# Fitting a minibinder to the NTR domain of C17orf58

A protein surface that mixes oily side chains with charges of both signs poses an awkward chemical problem. A binder has to cover the nonpolar parts without stripping water from polar groups it cannot pair with. The site here is such a surface, on the NTR domain of human UPF0450 protein C17orf58, and the binder is a helical design of 94 residues.

Target sequence: CARACRSDLDEREAFCESEFAVNGIVHDVDVLGAGIRLVTLLVDRDGLYKMNRLYLTPDGFFFRVHMLALDSSSCNKPCPEFKPGSRYIVMGHIYHKRRQLPTALLQVLRGRLRPGDGLLRSSSSYVKRFNRKREGQIQGAIHTQC

Starting binder sequence: GPITLAELKREMREMFVEYKRVVRAPRARVGDDDEEPEFDPDFLVEMSERNARLRRRAAGDARLRRMLDRFRDVAKAVLDGEDDADARFERLMQ

Modelled complex:
């Protein structure tokens, strides 16, 4: 599972290929099924590296960001892990239209995923614990504009 | 109902104490230079909800809303371990 969770992309590559890039503290992880999780992040102003059409719910101290995490592995453990209370850098795509997801998955979600929420697929997303070195790589990518 | 300046200052002081307590709690730790401390996520949500409630009570008063915006920066300074957080808070309370 740890091997399956590893991104082959470094921070700069992931930033340039993503539709959104944030850092935030995990508030909640709701497991809906095998490899299907709804994640809520608490993101402050300094943690919004790239937002495009990402839907942000203002909440005084933080923006709340909701995202669907879809694991591609058959592992018994969540991959990647989102530990509540820990800060992560998260880069991925944005859910725009129902056609991006199978109808069966939309039924499991029961309307809990809205356009503008994040969409994380294990093959095309970046999720790692926050640290200053990783943030430095992202800031470099922002400066060079990919 | 609407919040007064005195009530807001009292609430902000209580919240400031809570933020300082969290930074010193066993759950907050400094590992390698690369690792961020962990915080109780329920605490962070509670403080965010308290701030939102105060901001709604201050909706008719731009001065009070600006104070809350500045308090948010003070709270972040506490969580980030910045040495001048206390001084920032006292300036805000002036």

Nothing here is measured at the bench: the structures are predicted, and each effect is judged by how the predicting model rates the interface. A script picks the mutations, all in the binder. Each candidate is made from the best design so far, called the parent, and compared with it.

## The long loop and the helices that follow it

Candidate 1 combines E38Y in the loop with R72W in helix 3, and the pair is predicted to be harmful. Two charged side chains give way to large aromatic ones. Neither parent nor candidate is placed reliably on the target, so contacts cannot explain the loss.

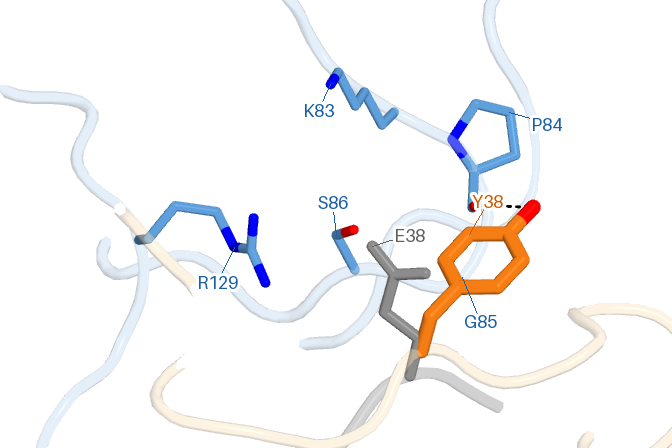
E38Y with target Lys83, Pro84, Gly85, Ser86 and Arg129, showing the old side chain in gray, the new one in orange and target residues in blue. These views use one predicted model apiece and draw its polar contacts as dashes; some don't hold up in repeat predictions, and the text doesn't count them.

Candidate 2, with D34H in the loop and D73W in helix 3, is also predicted to be harmful. Rings replace two small carboxylates, making the binder less negative. Its position on the target stays uncertain, as does the cause.

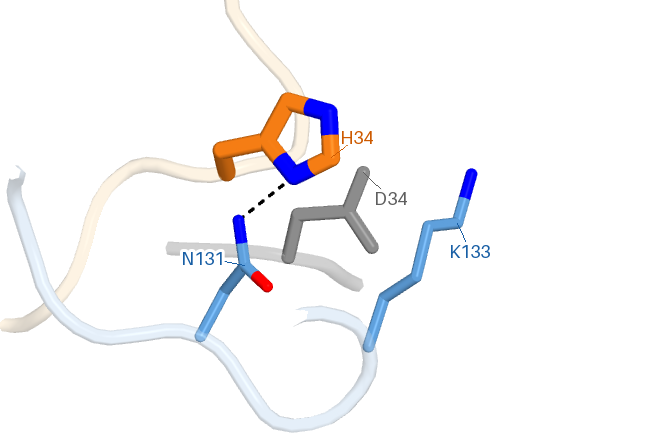
D34H with target Asn131 and Lys133.

In candidate 3, the adjacent loop mutations E38G and F39E are predicted to do harm. In effect, the acid moves one place along, a phenyl ring disappears and glycine loosens the backbone. There is no dependable complex to show which change matters.

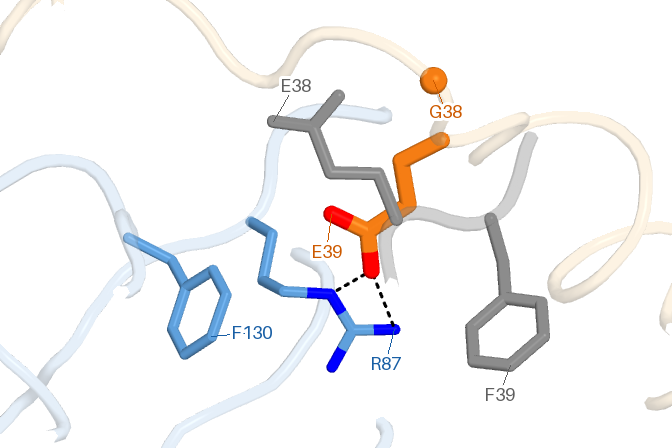
F39E and E38G with target Arg87 and Phe130, the old binder laid onto the new pose.

Candidate 4 carries E35F and F39H, again in the loop, and the predicted effect is harmful. Position 35 trades its charge for a hydrophobic ring, while position 39 takes a smaller, more polar ring. The docking is too uncertain to assign partners to either.

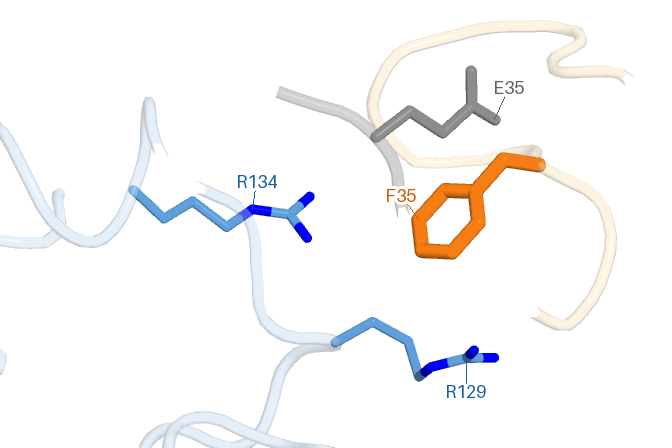
E35F with target Arg129 and Arg134, the old binder superposed on the new pose.

Candidate 5 pairs F39I in the loop with L44V in helix 2 and is predicted to be harmless, with no gain over the parent. Both positions stay hydrophobic. Set beside the glutamate and histidine variants, this may suggest that position 39 prefers a nonpolar side chain, but each comes with a second mutation and none docks convincingly.

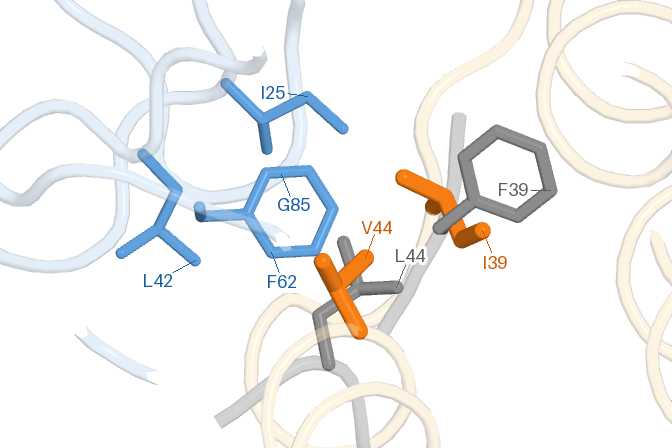
L44V and F39I with target Ile25, Leu42, Phe62 and Gly85.

For candidate 6, V45T in helix 2 plus D73W in helix 3, the prediction is harmful. Threonine keeps valine's branched shape but introduces a hydroxyl. Both candidates containing Trp73 fall behind, though without a trustworthy interface or a single mutant the tryptophan cannot be blamed.

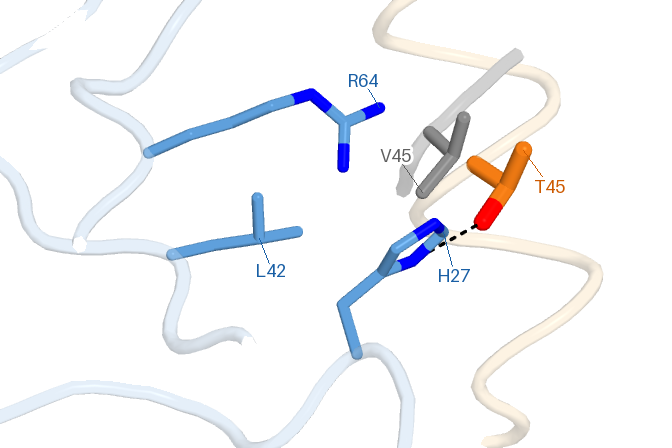
V45T with target His27, Leu42 and Arg64.

Candidate 7 joins E38G in the loop to L68F in helix 3 and is predicted to be harmful. The loop gains flexibility and the helix gains bulk. Every replacement of binder Glu38 has accompanied a loss, which hints that the acid is useful, but the unresolved binding geometry cannot confirm it.

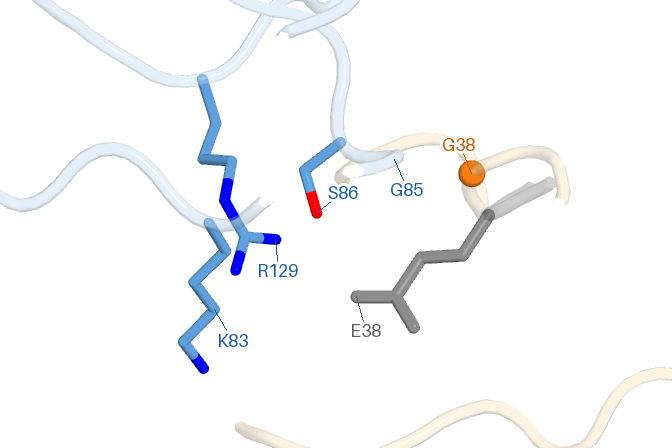
E38G with target Lys83, Gly85, Ser86 and Arg129.

## Helix 2 and its neighbors

Candidate 8 makes V45Q in helix 2 and L79F in helix 3, a combination predicted to be neutral. A longer, polar amide replaces valine, and an aromatic ring replaces leucine. The binder still has no well-defined seat, and neither mutation is kept.

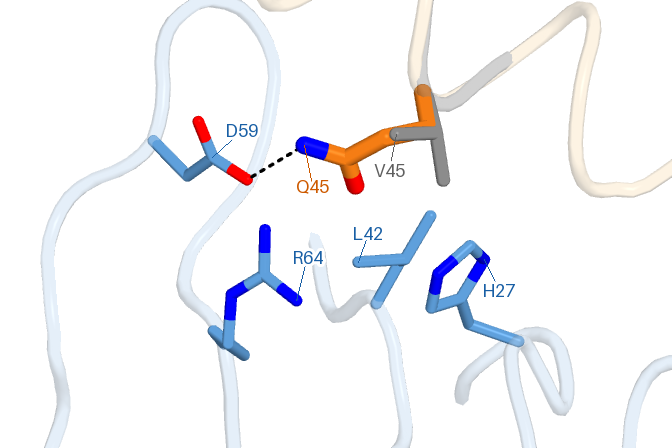
V45Q with target His27, Leu42, Asp59 and Arg64.

Candidate 9 is P41W alone, near the start of helix 2, and it is predicted to be harmful. A compact ring that restrains the backbone becomes the largest side chain available. The indole may be too bulky here, although no reliable contacts support that inference.

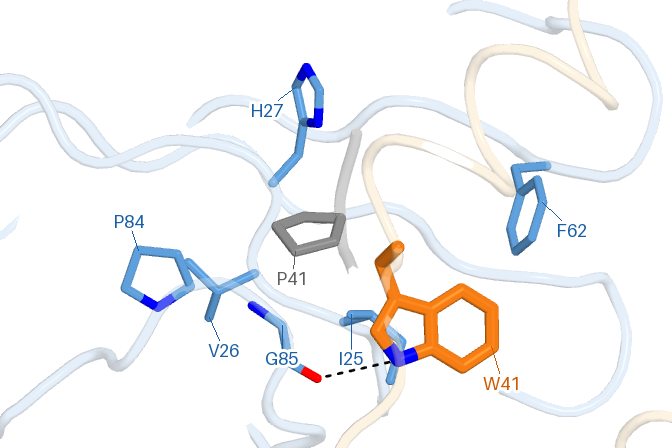
P41W with target Ile25, Val26, His27, Phe62, Pro84 and Gly85.

In candidate 10, E49Q in helix 2 and L79F in helix 3 are together predicted to be harmful. Glutamine removes a charge with little change in size. Phe79 is tolerated in candidate 8, so suspicion leans toward Gln49, but the mutation is not isolated and the interface remains undefined.

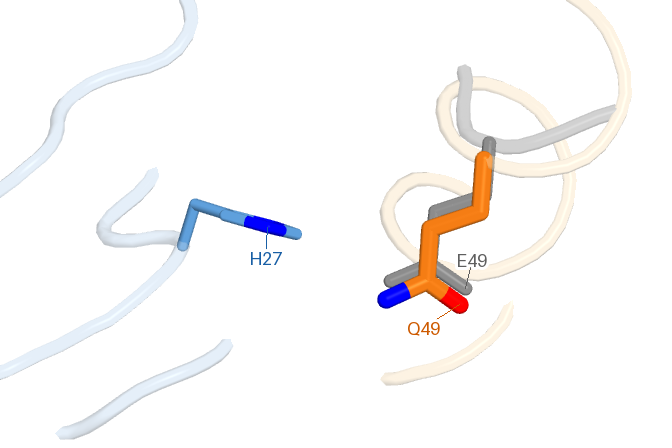
E49Q with target His27, the old binder overlaid on the new pose.

Candidate 11, with A52Y in helix 2 and R72V in helix 3, comes out as harmless in the prediction. One helix gains a phenol ring and the other loses a long, positive side chain. With the placement unsettled, two negligible effects cannot be told from two that cancel, and the parent stays.

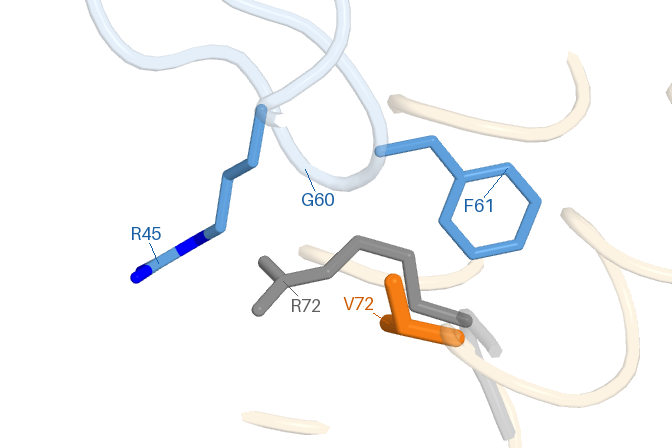
R72V with target Arg45, Gly60 and Phe61.

Candidate 12 brings D34Q to the loop and V45E to helix 2, and is predicted to make no real difference. A negative charge moves from loop to helix, leaving the net charge unchanged and the docking still doubtful. The pair is not retained.

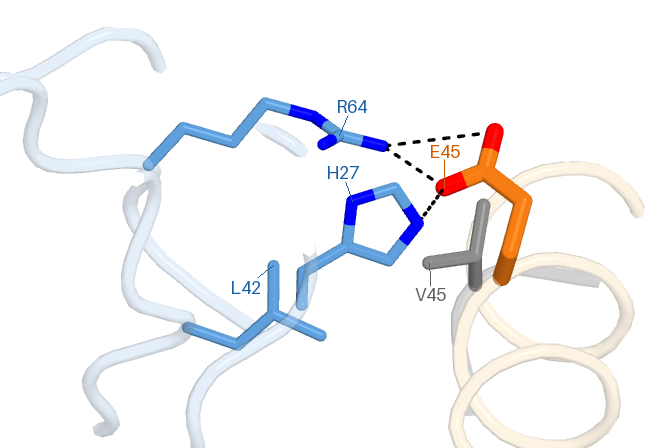
V45E with target His27, Leu42 and Arg64.

Candidate 13, the single helix 2 mutation A52Q, is predicted to be harmless. Position 52 accepts a longer, polar side chain without benefit, which says little about fit while the binder lacks a credible position. The starting design remains the parent.

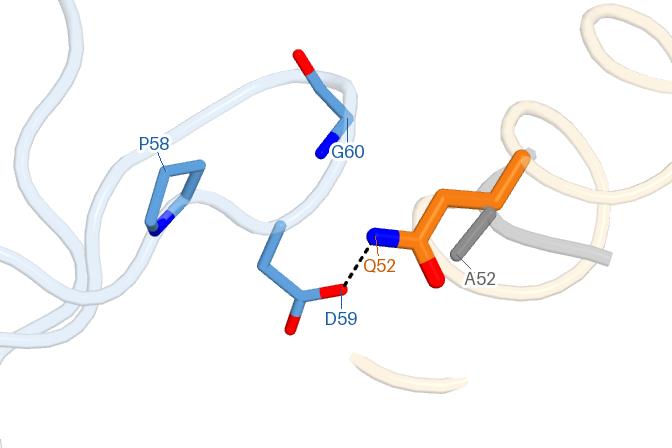
A52Q with target Pro58, Asp59 and Gly60.

Candidate 14 combines F39W in the loop with V45A in helix 2, and the pair is predicted to be helpful. The complex is now defined well enough to read. Binder Trp39 lies against target Ile25 and forms a main-chain hydrogen bond with the backbone of target Gly85, while binder Ala45 rests on target His27.

The broad indole plausibly offers the isoleucine more nonpolar surface than a phenyl ring does. Alanine favors a helix more than valine and may allow a closer approach than the threonine, glutamine or glutamate tried earlier. Neither mutation can take the credit alone, and both pass into the new parent.

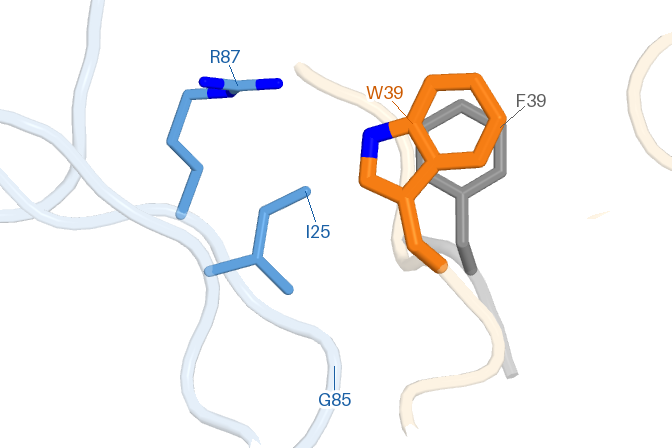
F39W with target Ile25, Gly85 and Arg87.

Candidate 15 adds P41A in helix 2, which is predicted to be helpful by a large margin. In the parent, binder Pro41 touches target His27, Pro84 and Gly85, whereas Ala41 keeps only His27. Around it, binder Trp39 now presses on target Gly85, and binder Asp42 gains a hydrogen bond to target His27. Farther away, target Phe61 gains contact with binder Met15 and loses it with binder Leu79.

Removing the proline ring seems to let neighboring residues settle against the target. Tryptophan also removes that ring yet is predicted to be harmful in the starting design, so small size probably matters as well as backbone freedom. Ala41 is carried forward.

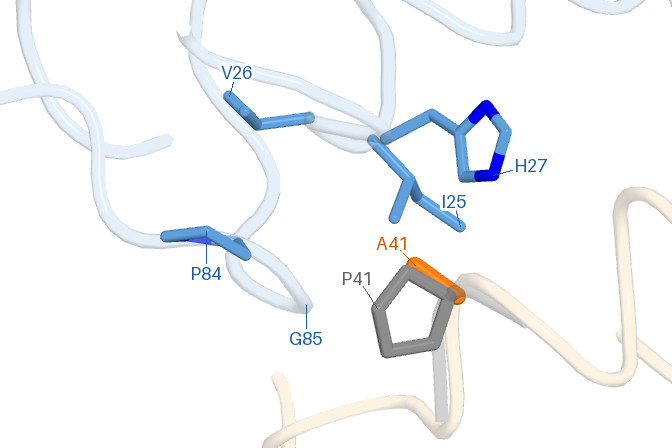
P41A with target Ile25, Val26, His27, Pro84 and Gly85.

## The loop region and the far end of helix 2

Candidate 16 makes W39F in the loop and R55Q in helix 2, and is predicted to be harmful, though with some doubt. Binder Phe39 keeps the contact with target Ile25 and the backbone hydrogen bond to target Gly85, but no longer packs against that glycine. Binder Gln55 hydrogen bonds to the backbone of target Gly60, where Arg55 has no lasting partner.

Elsewhere, binder Asp33 gains a salt bridge to target Arg134, and binder Asp34 a hydrogen bond to the backbone of target Asn131. Binder Glu36, Asp42 and Leu44 respectively lose a salt bridge to target Arg87, a hydrogen bond to His27 and packing against Phe62. The smaller ring may anchor the loop less well, but R55Q could contribute too. The parent keeps Trp39 and Arg55.

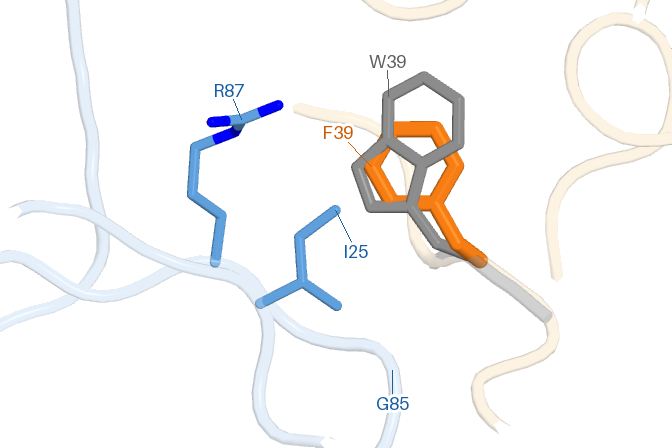
W39F with target Ile25, Gly85 and Arg87.

In candidate 17, the loop mutations V30Q and P37H are predicted to be severely harmful. Binder Val30 only grazes target Arg129, and Gln30 has no persistent contact. Binder Pro37 brushes target Gly85, while His37 lightly touches Gly85, Ser86, Arg87 and Arg129.

These faint contacts hardly explain so large a loss, but their neighbors also shift. Binder Glu36 gives up its salt bridge to target Arg87 and its packing against Phe130, meeting Lys83 instead, and binder Met15 leaves target Phe61. New contacts from binder Asp33 to target Arg132 and binder Asp34 to target Asn131 apparently do not compensate. Proline's rigidity may hold the acidic loop in register, although Gln30 cannot be excluded as a cause. Both mutations are dropped.

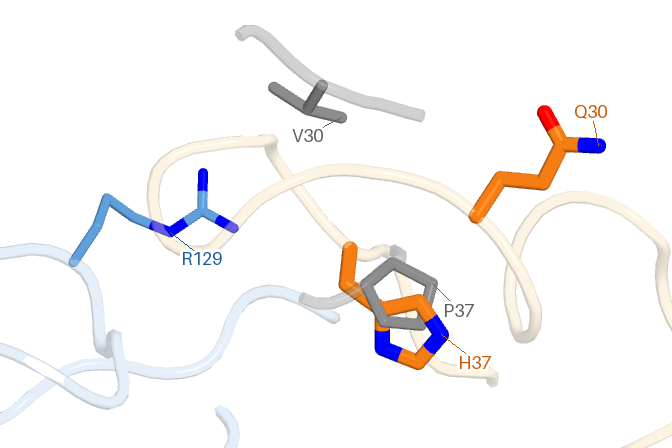
P37H and V30Q with target Arg129.

Candidate 18 pairs P26Q in helix 1 with N51A in helix 2, and the predicted effect is helpful. Position 26 has no stable contact with the target before or after. Binder Ala51 sits against target Gly60 and Phe61, as Asn51 does in the parent. Binder Glu35 newly meets target Asn131 and Arg132 and hydrogen bonds to the Arg132 backbone. Binder Met15 and Met47 lose contact with target Phe61, and binder Ala45 with target Leu42.

A methyl group may suit the aromatic neighbor better than a polar amide, while removing proline may relax the end of helix 1 and reposition the loop. The two effects cannot be separated, and both mutations are kept.

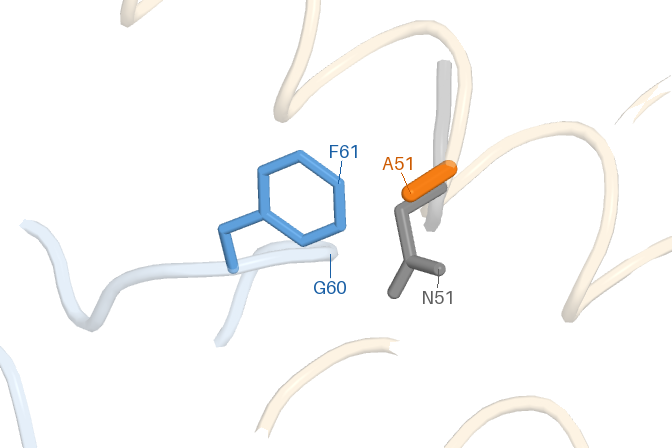
N51A with target Gly60 and Phe61.

## The whole interface

Candidate 18 is the best design overall, carrying P26Q, F39W, P41A, V45A and N51A. It is predicted to be far better than the start, and its interface is modelled with confidence.

Final binder sequence: GPITLAELKREMREMFVEYKRVVRAQRARVGDDDEEPEWDADFLAEMSERAARLRRRAAGDARLRRMLDRFRDVAKAVLDGEDDADARFERLMQ

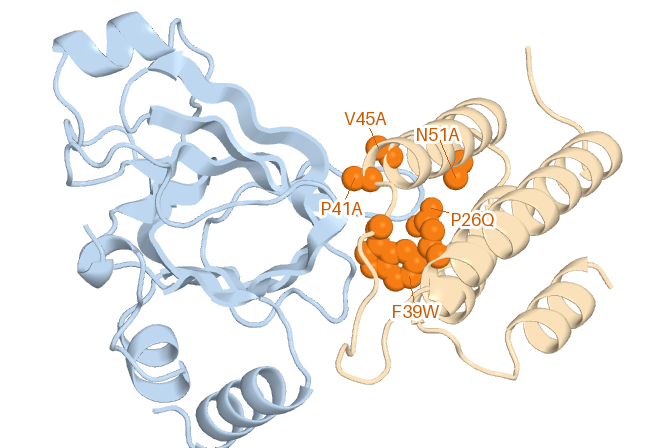
The final complex, with the target pale blue, the binder pale orange and side chains that differ from the start as orange spheres.

In the binder's loop, the predictions favor a large aromatic residue at position 39, covering target Ile25 while its backbone pairs with Gly85. Acids precede it: binder Glu36 and Glu38 form salt bridges with target Arg87 and Lys83, and binder Glu35 reaches the backbone of target Arg132.

Along helix 2, they favor small side chains, most clearly alanine at 41 and, from paired mutations, at 45 and 51. Binder Ala41, Asp42 and Ala45 meet target His27, and binder Ser48 hydrogen bonds to the target backbone from Gly60 to Phe62. Largely nonpolar packing covers the target's rings, with binder Tyr19, Phe71, Arg72 and Ala75 on Phe61, and binder Leu44 and Leu79 on Phe62. A positive side chain, binder Lys76, pairs with target Asp44 and Asp46.

Like charges remain close, with unproven cost, at binder Glu49 near target Asp59, binder Arg72 near target Arg45, and binder Asp80 near target Asp44 and Asp46. What the predictions disfavor is bulk at binder position 41 and, less certainly because the mutations come in pairs, a polar residue at 39, tryptophan at 73, or the loss of Pro37 or Glu38 from the loop.